Substitutions in a minibinder against a Nocardioides barstar family protein

The target is a barstar family protein from Nocardioides, and the sequence used may be one domain of it. The site combines a helical face, a stretch of strand and the neighboring loops. All structures and binding effects described here are computed, and none has been measured.

Target sequence: MSPPDDLPGDLLADVLAGRVPPAAHLWDPAYDVAALRATVERAGWRFLHLDASPDPTRAGTLEALGEVLALPRWWGRNLDALADSLRDVAADPAGDRTVLLWDGWAALAADNPRTLDVVLRLLTGAGLTVLLSGPLSTGPGPSDR

Starting binder sequence: PEEEIRQLLEFARGLIKLAEFYLRDNADDDDDDDDGDSLRWIRNLFRSFIRIVYRHLQRYLEENQ

Predicted complex (target, then binder):
Amino acid sequence: MSPPDDLPGDLLADVLAGRVPPAAHLWDPAYDVAALRATVERAGWRFLHLDASPDPTRAGTLEALGEVLALPRWWGRNLDALADSLRDVAADPAGDRTVLLWDGWAALAADNPRTLDVVLRLLTGAGLTVLLSGPLSTGPGPSDR
Amino acid sequence: PEEEIRQLLEFARGLIKLAEFYLRDNADDDDDDDDGDSLRWIRNLFRSFIRIVYRHLQRYLEENQ
């Protein structure tokens, strides 16, 4: 029997085949971000890498979200403004097949679990599939020199 | 190897704080047992994390013995 380290080639394949509704999943760190992006994009899905790990505070996470969602530079950088922006994404969910990999979520949860919960609900409610990076998030190609 | 242990502990701290947040919120509900998607989700997240930690510790012991 394969070890249960198999998060899930089957789960990702099921997501990309449209069989799994939007949700948040723990993504085991045996991954290379570039390889994951290639897999997702080859299936015709959009891949977003929310890398909040350099500053995983509420403010840093919101800043990184604005960048990956391509929000205007003047966007309000608060949870209400994020919800408003994601409402537009949710209005067109059939055409917007998106996987979002979130690095830094656990550090945010440690200091501000309410903000983590709200952001997760907003992202999945907008139709995104969220992959929460596992504890060894750098993967096999570490650039942490 | 010490850095990997620190990463696991930092992750565990985040997971614990999130679980405490969900448990506190749901403890105040009259419908305390099947509110149920957040609690099921966090239970599954802990299960996955425990498997990751166990596999990593086994590998660590094998490689650093």

The binder has 65 residues in two helices. At the start, helix 1 runs from the target's loop at Pro135 and Leu136, past Trp105, to the helical face around Pro113 and Asp117. Helix 2 covers the target's strand residues Ala24 and Leu26 and reaches Asp28. Every substitution is in the binder, and the residues it is said to contact are the target's. Each trial is built on and compared with the reference, the best design so far, which is initially the starting binder.

Trial 1 makes Phe11Leu and Phe21Glu in helix 1. Phe11 lies against target Leu26, Trp105, Ala106, Gly134 and Pro135, and Phe21 against Pro113, Arg114 and Asp117. Predicted affinity is lower. The binder repositions, with Leu11 reaching only Pro29 and Trp105. Glu21 forms a salt bridge with Arg114 but sits near the negative Asp117. Repulsion there may offset the new ion pair, and the reduced contact at position 11 may also cost something.

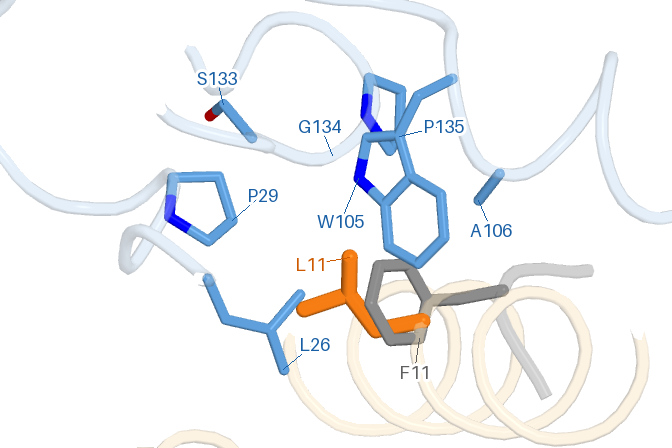
Phe11Leu near target Leu26, Pro29, Trp105 and Pro135, with the old side chain gray, the new one orange and target residues blue. The close-ups each come from a single predicted structure, whose polar contacts are dashed; the text goes by what most predictions agree on, which may be fewer bonds.

Trial 2 pairs Leu8Ile with Lys17Pro, both in helix 1, where Leu8 rests on target Pro135 and Lys17 on Ala110. Predicted affinity is much lower. Ile8 finds no lasting partner, Pro17 meets Ala109 and Ala110, and the binder moves, taking its Phe11 off Ala106 and Pro135. Proline cannot donate the backbone hydrogen bond a helix needs, so distortion of helix 1 is a likely contributor.

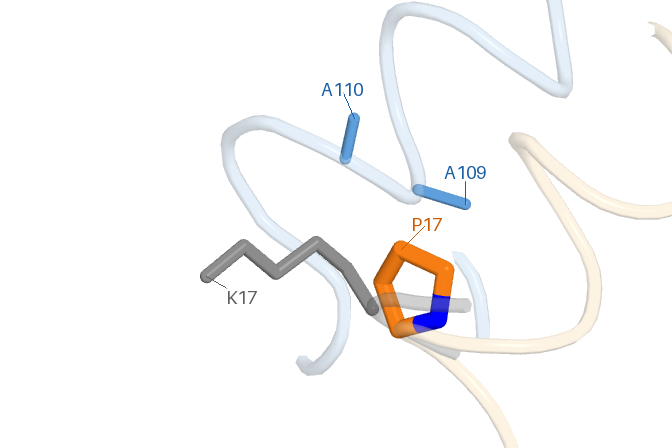
Lys17Pro beside target Ala109 and Ala110.

Trial 3 tests Leu18Ala and Arg55Lys. Leu18 in helix 1 nestles against target Pro113 and Leu116, while Arg55 in helix 2 forms a salt bridge with Asp28. The pair gives much lower predicted affinity. Lys55 keeps the salt bridge, but Ala18 only grazes Ala109, Pro113 and Leu116. The likelier cause is that a methyl group leaves this hydrophobic patch underfilled.

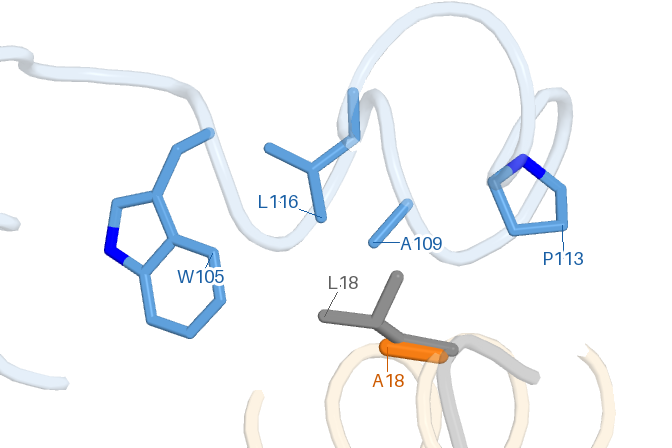
Leu18Ala among target Trp105, Ala109, Pro113 and Leu116.

In trial 4, Glu4Ala shortens a helix 1 residue that touches target Leu136, and Leu45Val shortens a helix 2 residue that touches Leu26. Predicted affinity is about the same, and the reference stays. Ala4 just brushes Leu136, and Val45 is in marginal contact with Leu26 and Trp105. Neither original contact appears essential in this design.

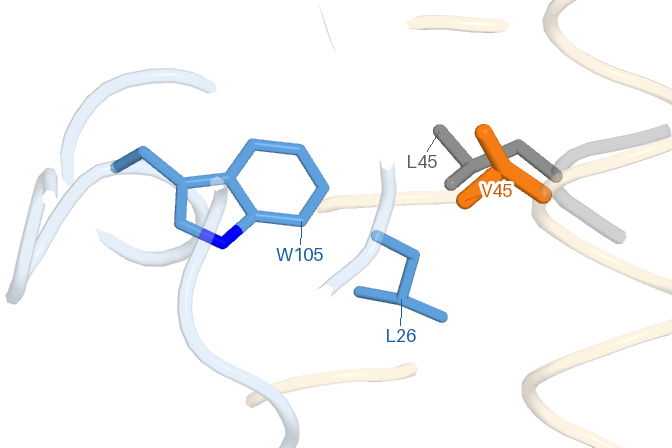
Leu45Val near target Leu26 and Trp105.

Trial 5 combines Gln7Asn, at a helix 1 residue lying along target Leu136, with Arg55Tyr, at the partner of Asp28. Predicted affinity comes out lower. Asn7 makes only slight contact with Pro135, and Tyr55 holds on to nothing. Binder Arg51 picks up a salt bridge with target Asp6, but this apparently does not make up for the lost Asp28 pairing and Leu136 contact.

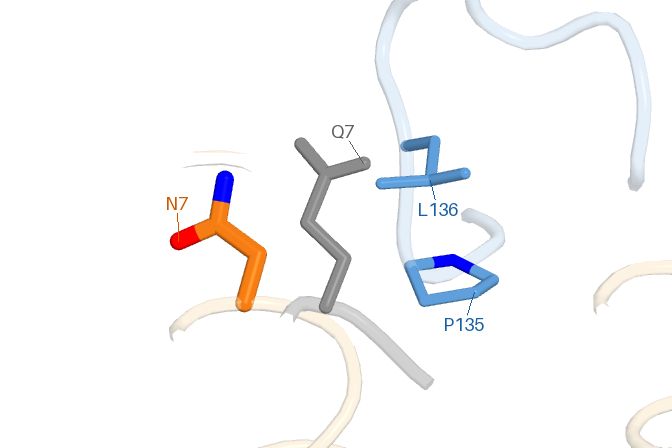
Gln7Asn near target Pro135 and Leu136.

Trial 6 introduces Leu8Arg and Leu18Tyr, replacing the leucines that meet target Pro135 and the Pro113 and Leu116 patch, respectively. The result is lower predicted affinity. Arg8 only skims Pro135 and Leu136. Tyr18 keeps Leu116, gives up Pro113 and hydrogen bonds to Asp117, while binder Tyr22 loses its own bond to that aspartate. The new tyrosine seems to trade one hydrogen bond for another while fitting the patch less well.

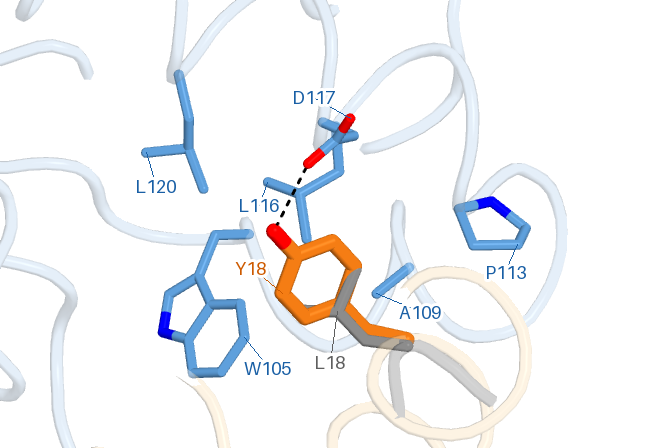
Leu18Tyr with target Pro113, Leu116, Asp117 and Leu120.

Trial 7 makes Phe11Trp and Leu45His, changing two residues that both touch target Leu26, with Phe11 also spanning Trp105 to Pro135. Predicted affinity is essentially unchanged, so neither is kept. Trp11 retains the old contacts except Leu26 and hydrogen bonds to the Ser133 backbone. His45 bonds to the Ala24 backbone and lies against His25 and Leu26. These gains may be balanced by losses elsewhere, as binder Trp41 leaves Leu120 and binder Phe49 leaves Pro135.

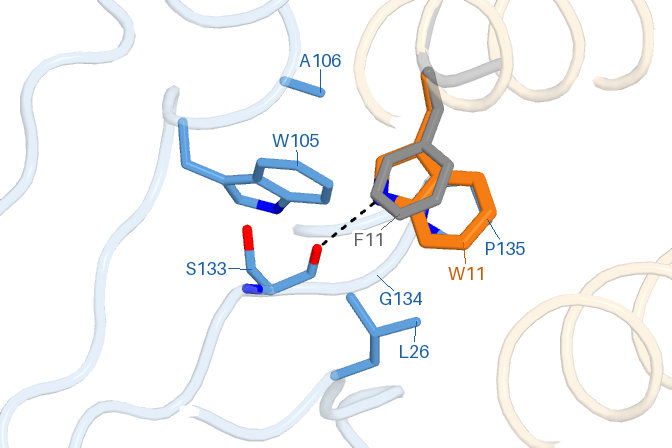
Phe11Trp among target Leu26, Trp105, Ala106, Ser133 and Pro135.

Trial 8 applies Phe11Tyr and Ile52Tyr. Phe11 occupies the space between target Leu26, Trp105 and Pro135, and Ile52 in helix 2 touches Asp28 and Pro135. Here predicted affinity is lower. Tyr11 drops Leu26 without gaining a hydrogen bond, and Tyr52 keeps only Pro135. Each adds a hydroxyl with no evident target partner, and either could account for the decline.

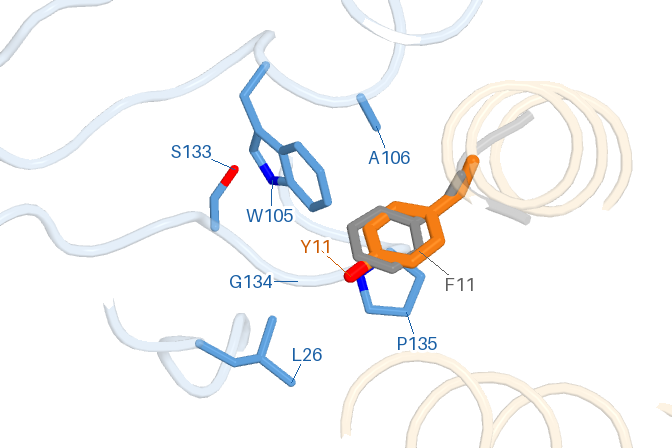
Phe11Tyr among target Leu26, Trp105, Ala106, Ser133 and Pro135.

Trial 9 brings together Phe11Gln, again between target Leu26, Trp105 and Pro135, and Ser38Arg, at a helix 2 position with no persistent target contact. Predicted affinity is higher, and this design becomes the reference. Gln11 stays against Trp105, Gly134 and Pro135 and hydrogen bonds to the Ser133 backbone. Arg38 forms a salt bridge with Asp117, though it also lies against the positive Arg121. Binder Leu45 gains His25, and binder Ser48 gains Leu26. A slender amide plausibly suits a space lined by both hydrophobic groups and open backbone, but the trial does not separate its effect from the arginine's.

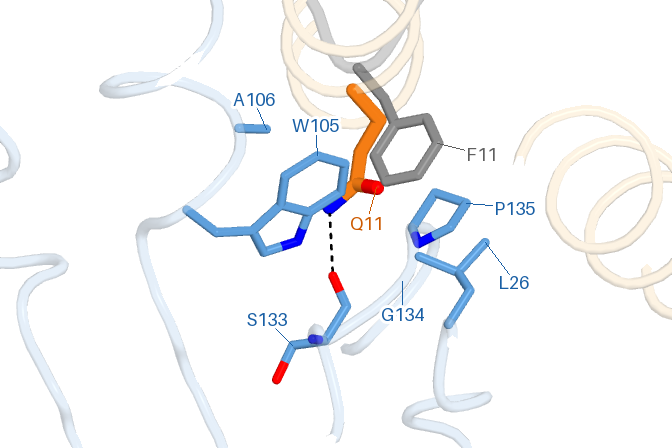
Phe11Gln among target Leu26, Trp105, Ala106, Ser133 and Pro135.

Trial 10 tests Glu3Arg and Ile52Asn. Glu3, near the start of helix 1, hardly reaches target Thr138, whereas Ile52 now touches Leu26, Asp28 and Pro135. Predicted affinity falls below that of the reference. Arg3 has no regular partner, and Asn52 retains only Pro135. Losing the isoleucine's hydrophobic cover over Leu26 is a plausible reason.

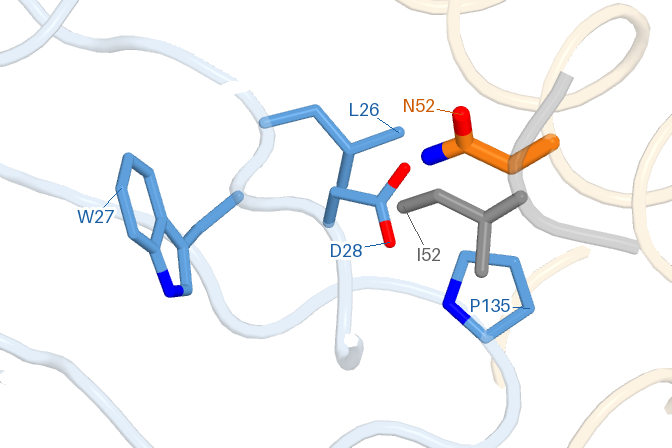
Ile52Asn near target Leu26, Trp27, Asp28 and Pro135.

Trial 11 makes Gly14Met and Ser48Trp. Gly14 in helix 1 lightly touches target Ala106, Ala109 and Ala110, and Ser48 in helix 2 sits against Leu26. Predicted affinity is much lower. The complex cannot be modelled with confidence, so no new contacts can be trusted. Both original residues are small and face the target, which suggests that one or both replacements are too large to let the helices approach.

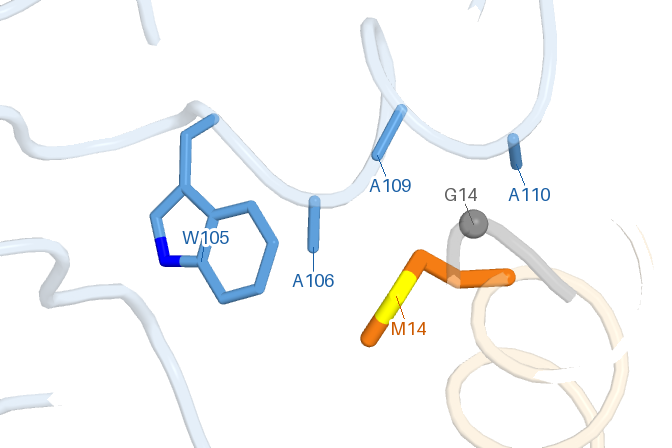
Gly14Met with target Trp105, Ala106, Ala109 and Ala110.

Trial 12 changes helix 2 with Asp35Ala and Phe49Trp. Asp35 has no consistent target partner, and Phe49 touches Pro135. This design has lower predicted affinity. Ala35 remains out of contact, and Trp49 reaches Leu26 as well as Pro135, while binder Leu45 loses His25. The contacts offer no clear explanation.

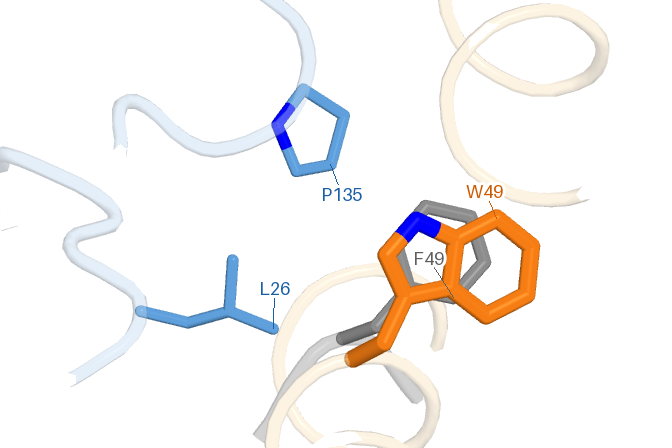
Phe49Trp near target Leu26 and Pro135.

Trial 13 pairs Lys17Asn with Arg38Ala. Lys17 rests on target Ala110, and Arg38 pairs with Asp117 beside Arg121. Predicted affinity holds about level, and the reference is retained. Asn17 hydrogen bonds to the backbone of Ala109 and Ala110 and touches Pro113, while Ala38 loses the salt bridge and scarcely meets Arg121. Either the asparagine compensates, or the salt bridge is worth little with a like charge so close.

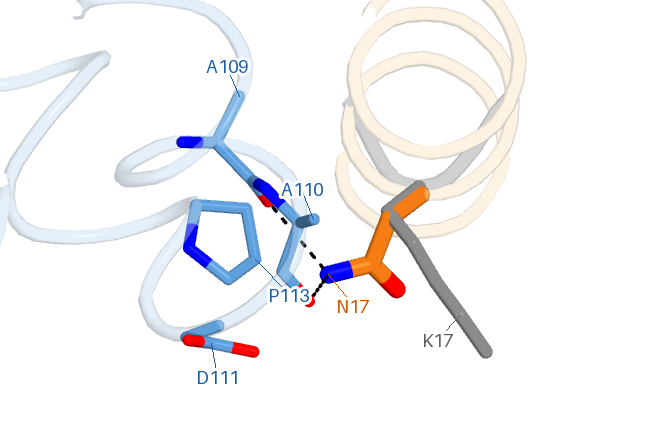
Lys17Asn near target Ala109, Ala110, Asp111 and Pro113.

Trial 14 makes Lys17Tyr, at the contact with target Ala110, and Asp25His, at a helix 1 position without a stable target contact. Predicted affinity is lower than the reference's. Tyr17 lies across Ala109 and Ala110, His25 glances off Arg114, and binder Leu18 loses Pro113. The ring may gain a shallow contact at the expense of its neighbor's fit.

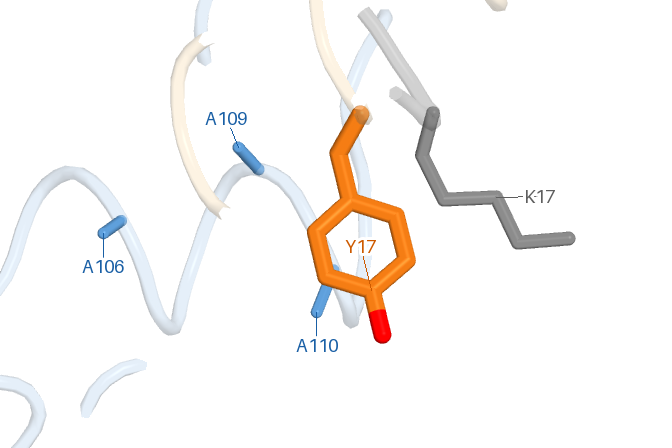
Lys17Tyr beside target Ala106, Ala109 and Ala110.

Trial 15 combines Gln11Ile and His56Lys. Gln11 touches target Trp105, Gly134 and Pro135 and bonds to the Ser133 backbone, and His56 in helix 2 touches Leu136. There is little change in predicted affinity, and the pair is set aside. Ile11 keeps the same neighbors without the hydrogen bond, Lys56 moves to Pro135, and binder Gln7 also gains Pro135. The Ser133 bond therefore seems replaceable, and a compact hydrophobic side chain may serve about as well here.

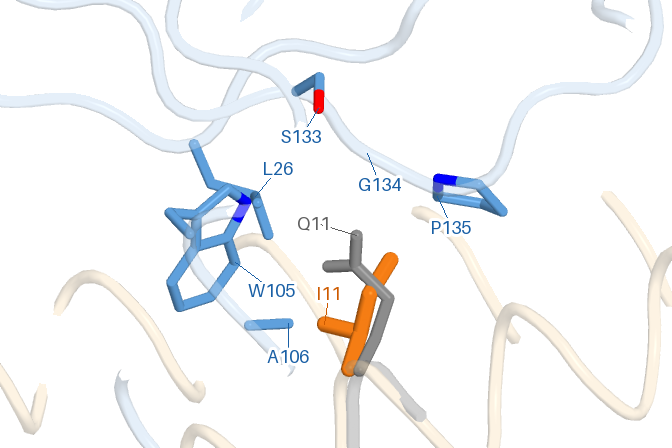
Gln11Ile among target Leu26, Trp105, Ala106, Ser133 and Pro135.

Trial 16 makes Gln7Ala and Glu10Asn in helix 1. In the reference, Gln7 hydrogen bonds to the backbone of target Leu136 and Ser137 and to the Ser137 side chain, while Glu10 is in faint contact with Ala106 and Ala107. Predicted affinity is higher, and both substitutions enter the new reference. Ala7 fits against Pro29 and Leu136, and Asn10 only brushes Ala106. Binder Glu4 gains Ala30, Leu8 gains Pro29, and Gln11 adds a hydrogen bond to the Leu132 backbone. A methyl at position 7 may let the helix settle against the Pro29 loop, outweighing the lost hydrogen bonds, although removing the charge at position 10 could contribute too.

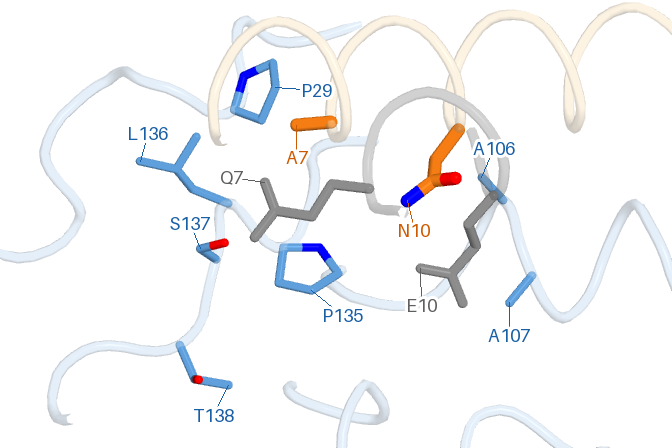
Gln7Ala and Glu10Asn with target Pro29, Ala106, Ala107, Pro135, Leu136 and Ser137.

Trial 17 tests Leu45Trp and Phe49Tyr in helix 2, where Leu45 touches target His25 and Leu26, and Phe49 now touches Leu26. The predicted affinity is far lower. Trp45 bonds to the Ala24 backbone and spreads over Ala24, His25, Leu26 and Leu132, while Tyr49 nearly loses Leu26. The binder changes position, with its Glu4 leaving Ala30 and its Ala7 and Leu8 leaving Pro29. Extra bulk on helix 2 probably levers helix 1 off that loop.

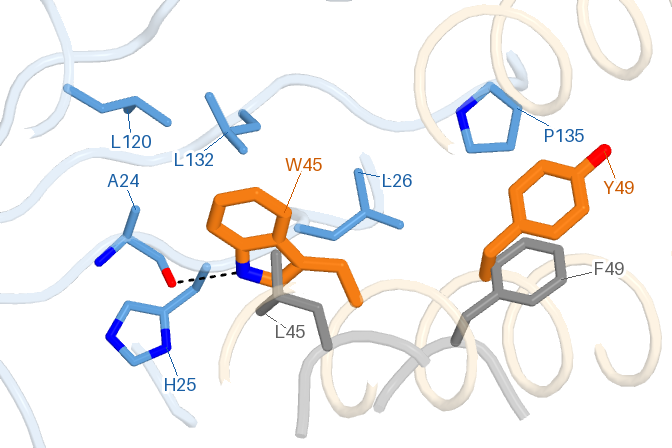
Leu45Trp and Phe49Tyr with target Ala24, His25, Leu26, Leu132 and Pro135.

Trial 18 introduces Ala27Glu and Ser48Leu. Ala27 in helix 1 stays clear of the target, and Ser48 lies against target Leu26. Again predicted affinity is much lower. Glu27 finds no partner and Leu48 still touches Leu26, but the binder is displaced. Its Glu4 loses Ala30, its Ala7 loses Pro29 and Leu136, and its Leu8 contacts Pro135 and Leu136. Together with the tryptophan tried earlier, this suggests that position 48 has little room.

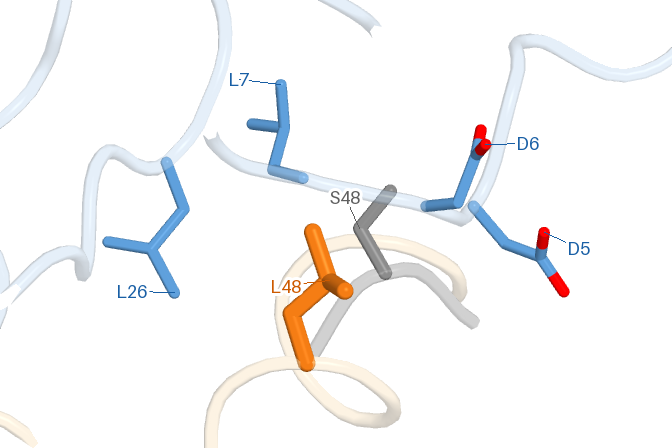
Ser48Leu near target Asp5, Asp6, Leu7 and Leu26.

Trial 19 makes Asp25Glu and Ile52Asn. Asp25 has no enduring target contact, and Ile52 now rests against target Leu26, Trp27 and Asp28. Predicted affinity ends up lower. Glu25 reaches Arg114 to form a salt bridge, but Asn52 touches only Pro135, and the binder slides so that its Glu4 and Ala7 lose their loop contacts. As in trial 10, asparagine appears unable to replace the isoleucine's hydrophobic contact.

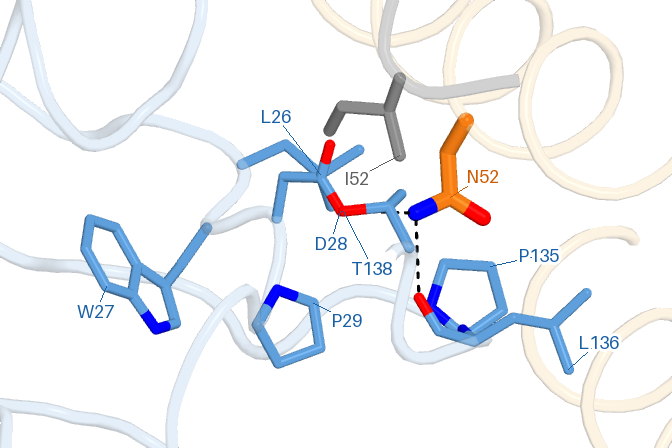
Ile52Asn with target Leu26, Trp27, Asp28, Pro29 and Pro135.

The best design is the one from trial 16, carrying Gln7Ala, Glu10Asn, Phe11Gln and Ser38Arg. Its predicted affinity is much higher than the starting binder's, and its interface is modelled with confidence.

Final binder sequence: PEEEIRALLNQARGLIKLAEFYLRDNADDDDDDDDGDRLRWIRNLFRSFIRIVYRHLQRYLEENQ

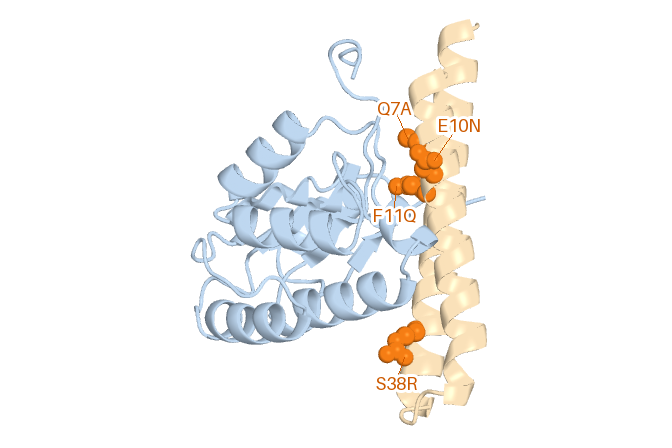
The whole final complex, with the target pale blue, the binder pale orange and the side chains that differ from the start as orange spheres.

Since the substitutions come in pairs, preferences at single positions remain inferences. On helix 1, the predictions favor a small Ala7 and a hydrophobic Leu8 against the target's Pro29 loop. Gln11 lies beside target Leu26, Pro29 and Trp105 and in the final model bonds to the backbone of Trp27, Leu132 and Ser133, though isoleucine appears tolerable there in an earlier reference. Leu18 supplies a medium-sized aliphatic group for target Pro113 and Leu116. The binder's Phe21 covers Pro113 and Arg114, and its Tyr22 hydrogen bonds to Asp117. Binder Leu15 on Trp105 and Trp41 on Ala24, Leu120 and Leu132 persist from the start, but neither is varied.

On helix 2, the predictions favor Leu45, a small Ser48, Phe49 and Ile52 around target Leu26, and a positive side chain at position 55 for Asp28. Binder Arg38 pairs with Asp117 but may be dispensable. They disfavor proline within helix 1, much smaller or larger residues at position 18, asparagine or tyrosine at 52, and added bulk at 14, 48 or the 45 and 49 pair. A new salt bridge or hydrogen bond does not by itself raise predicted affinity, and the models favor side chains that leave both helices seated closely on the target.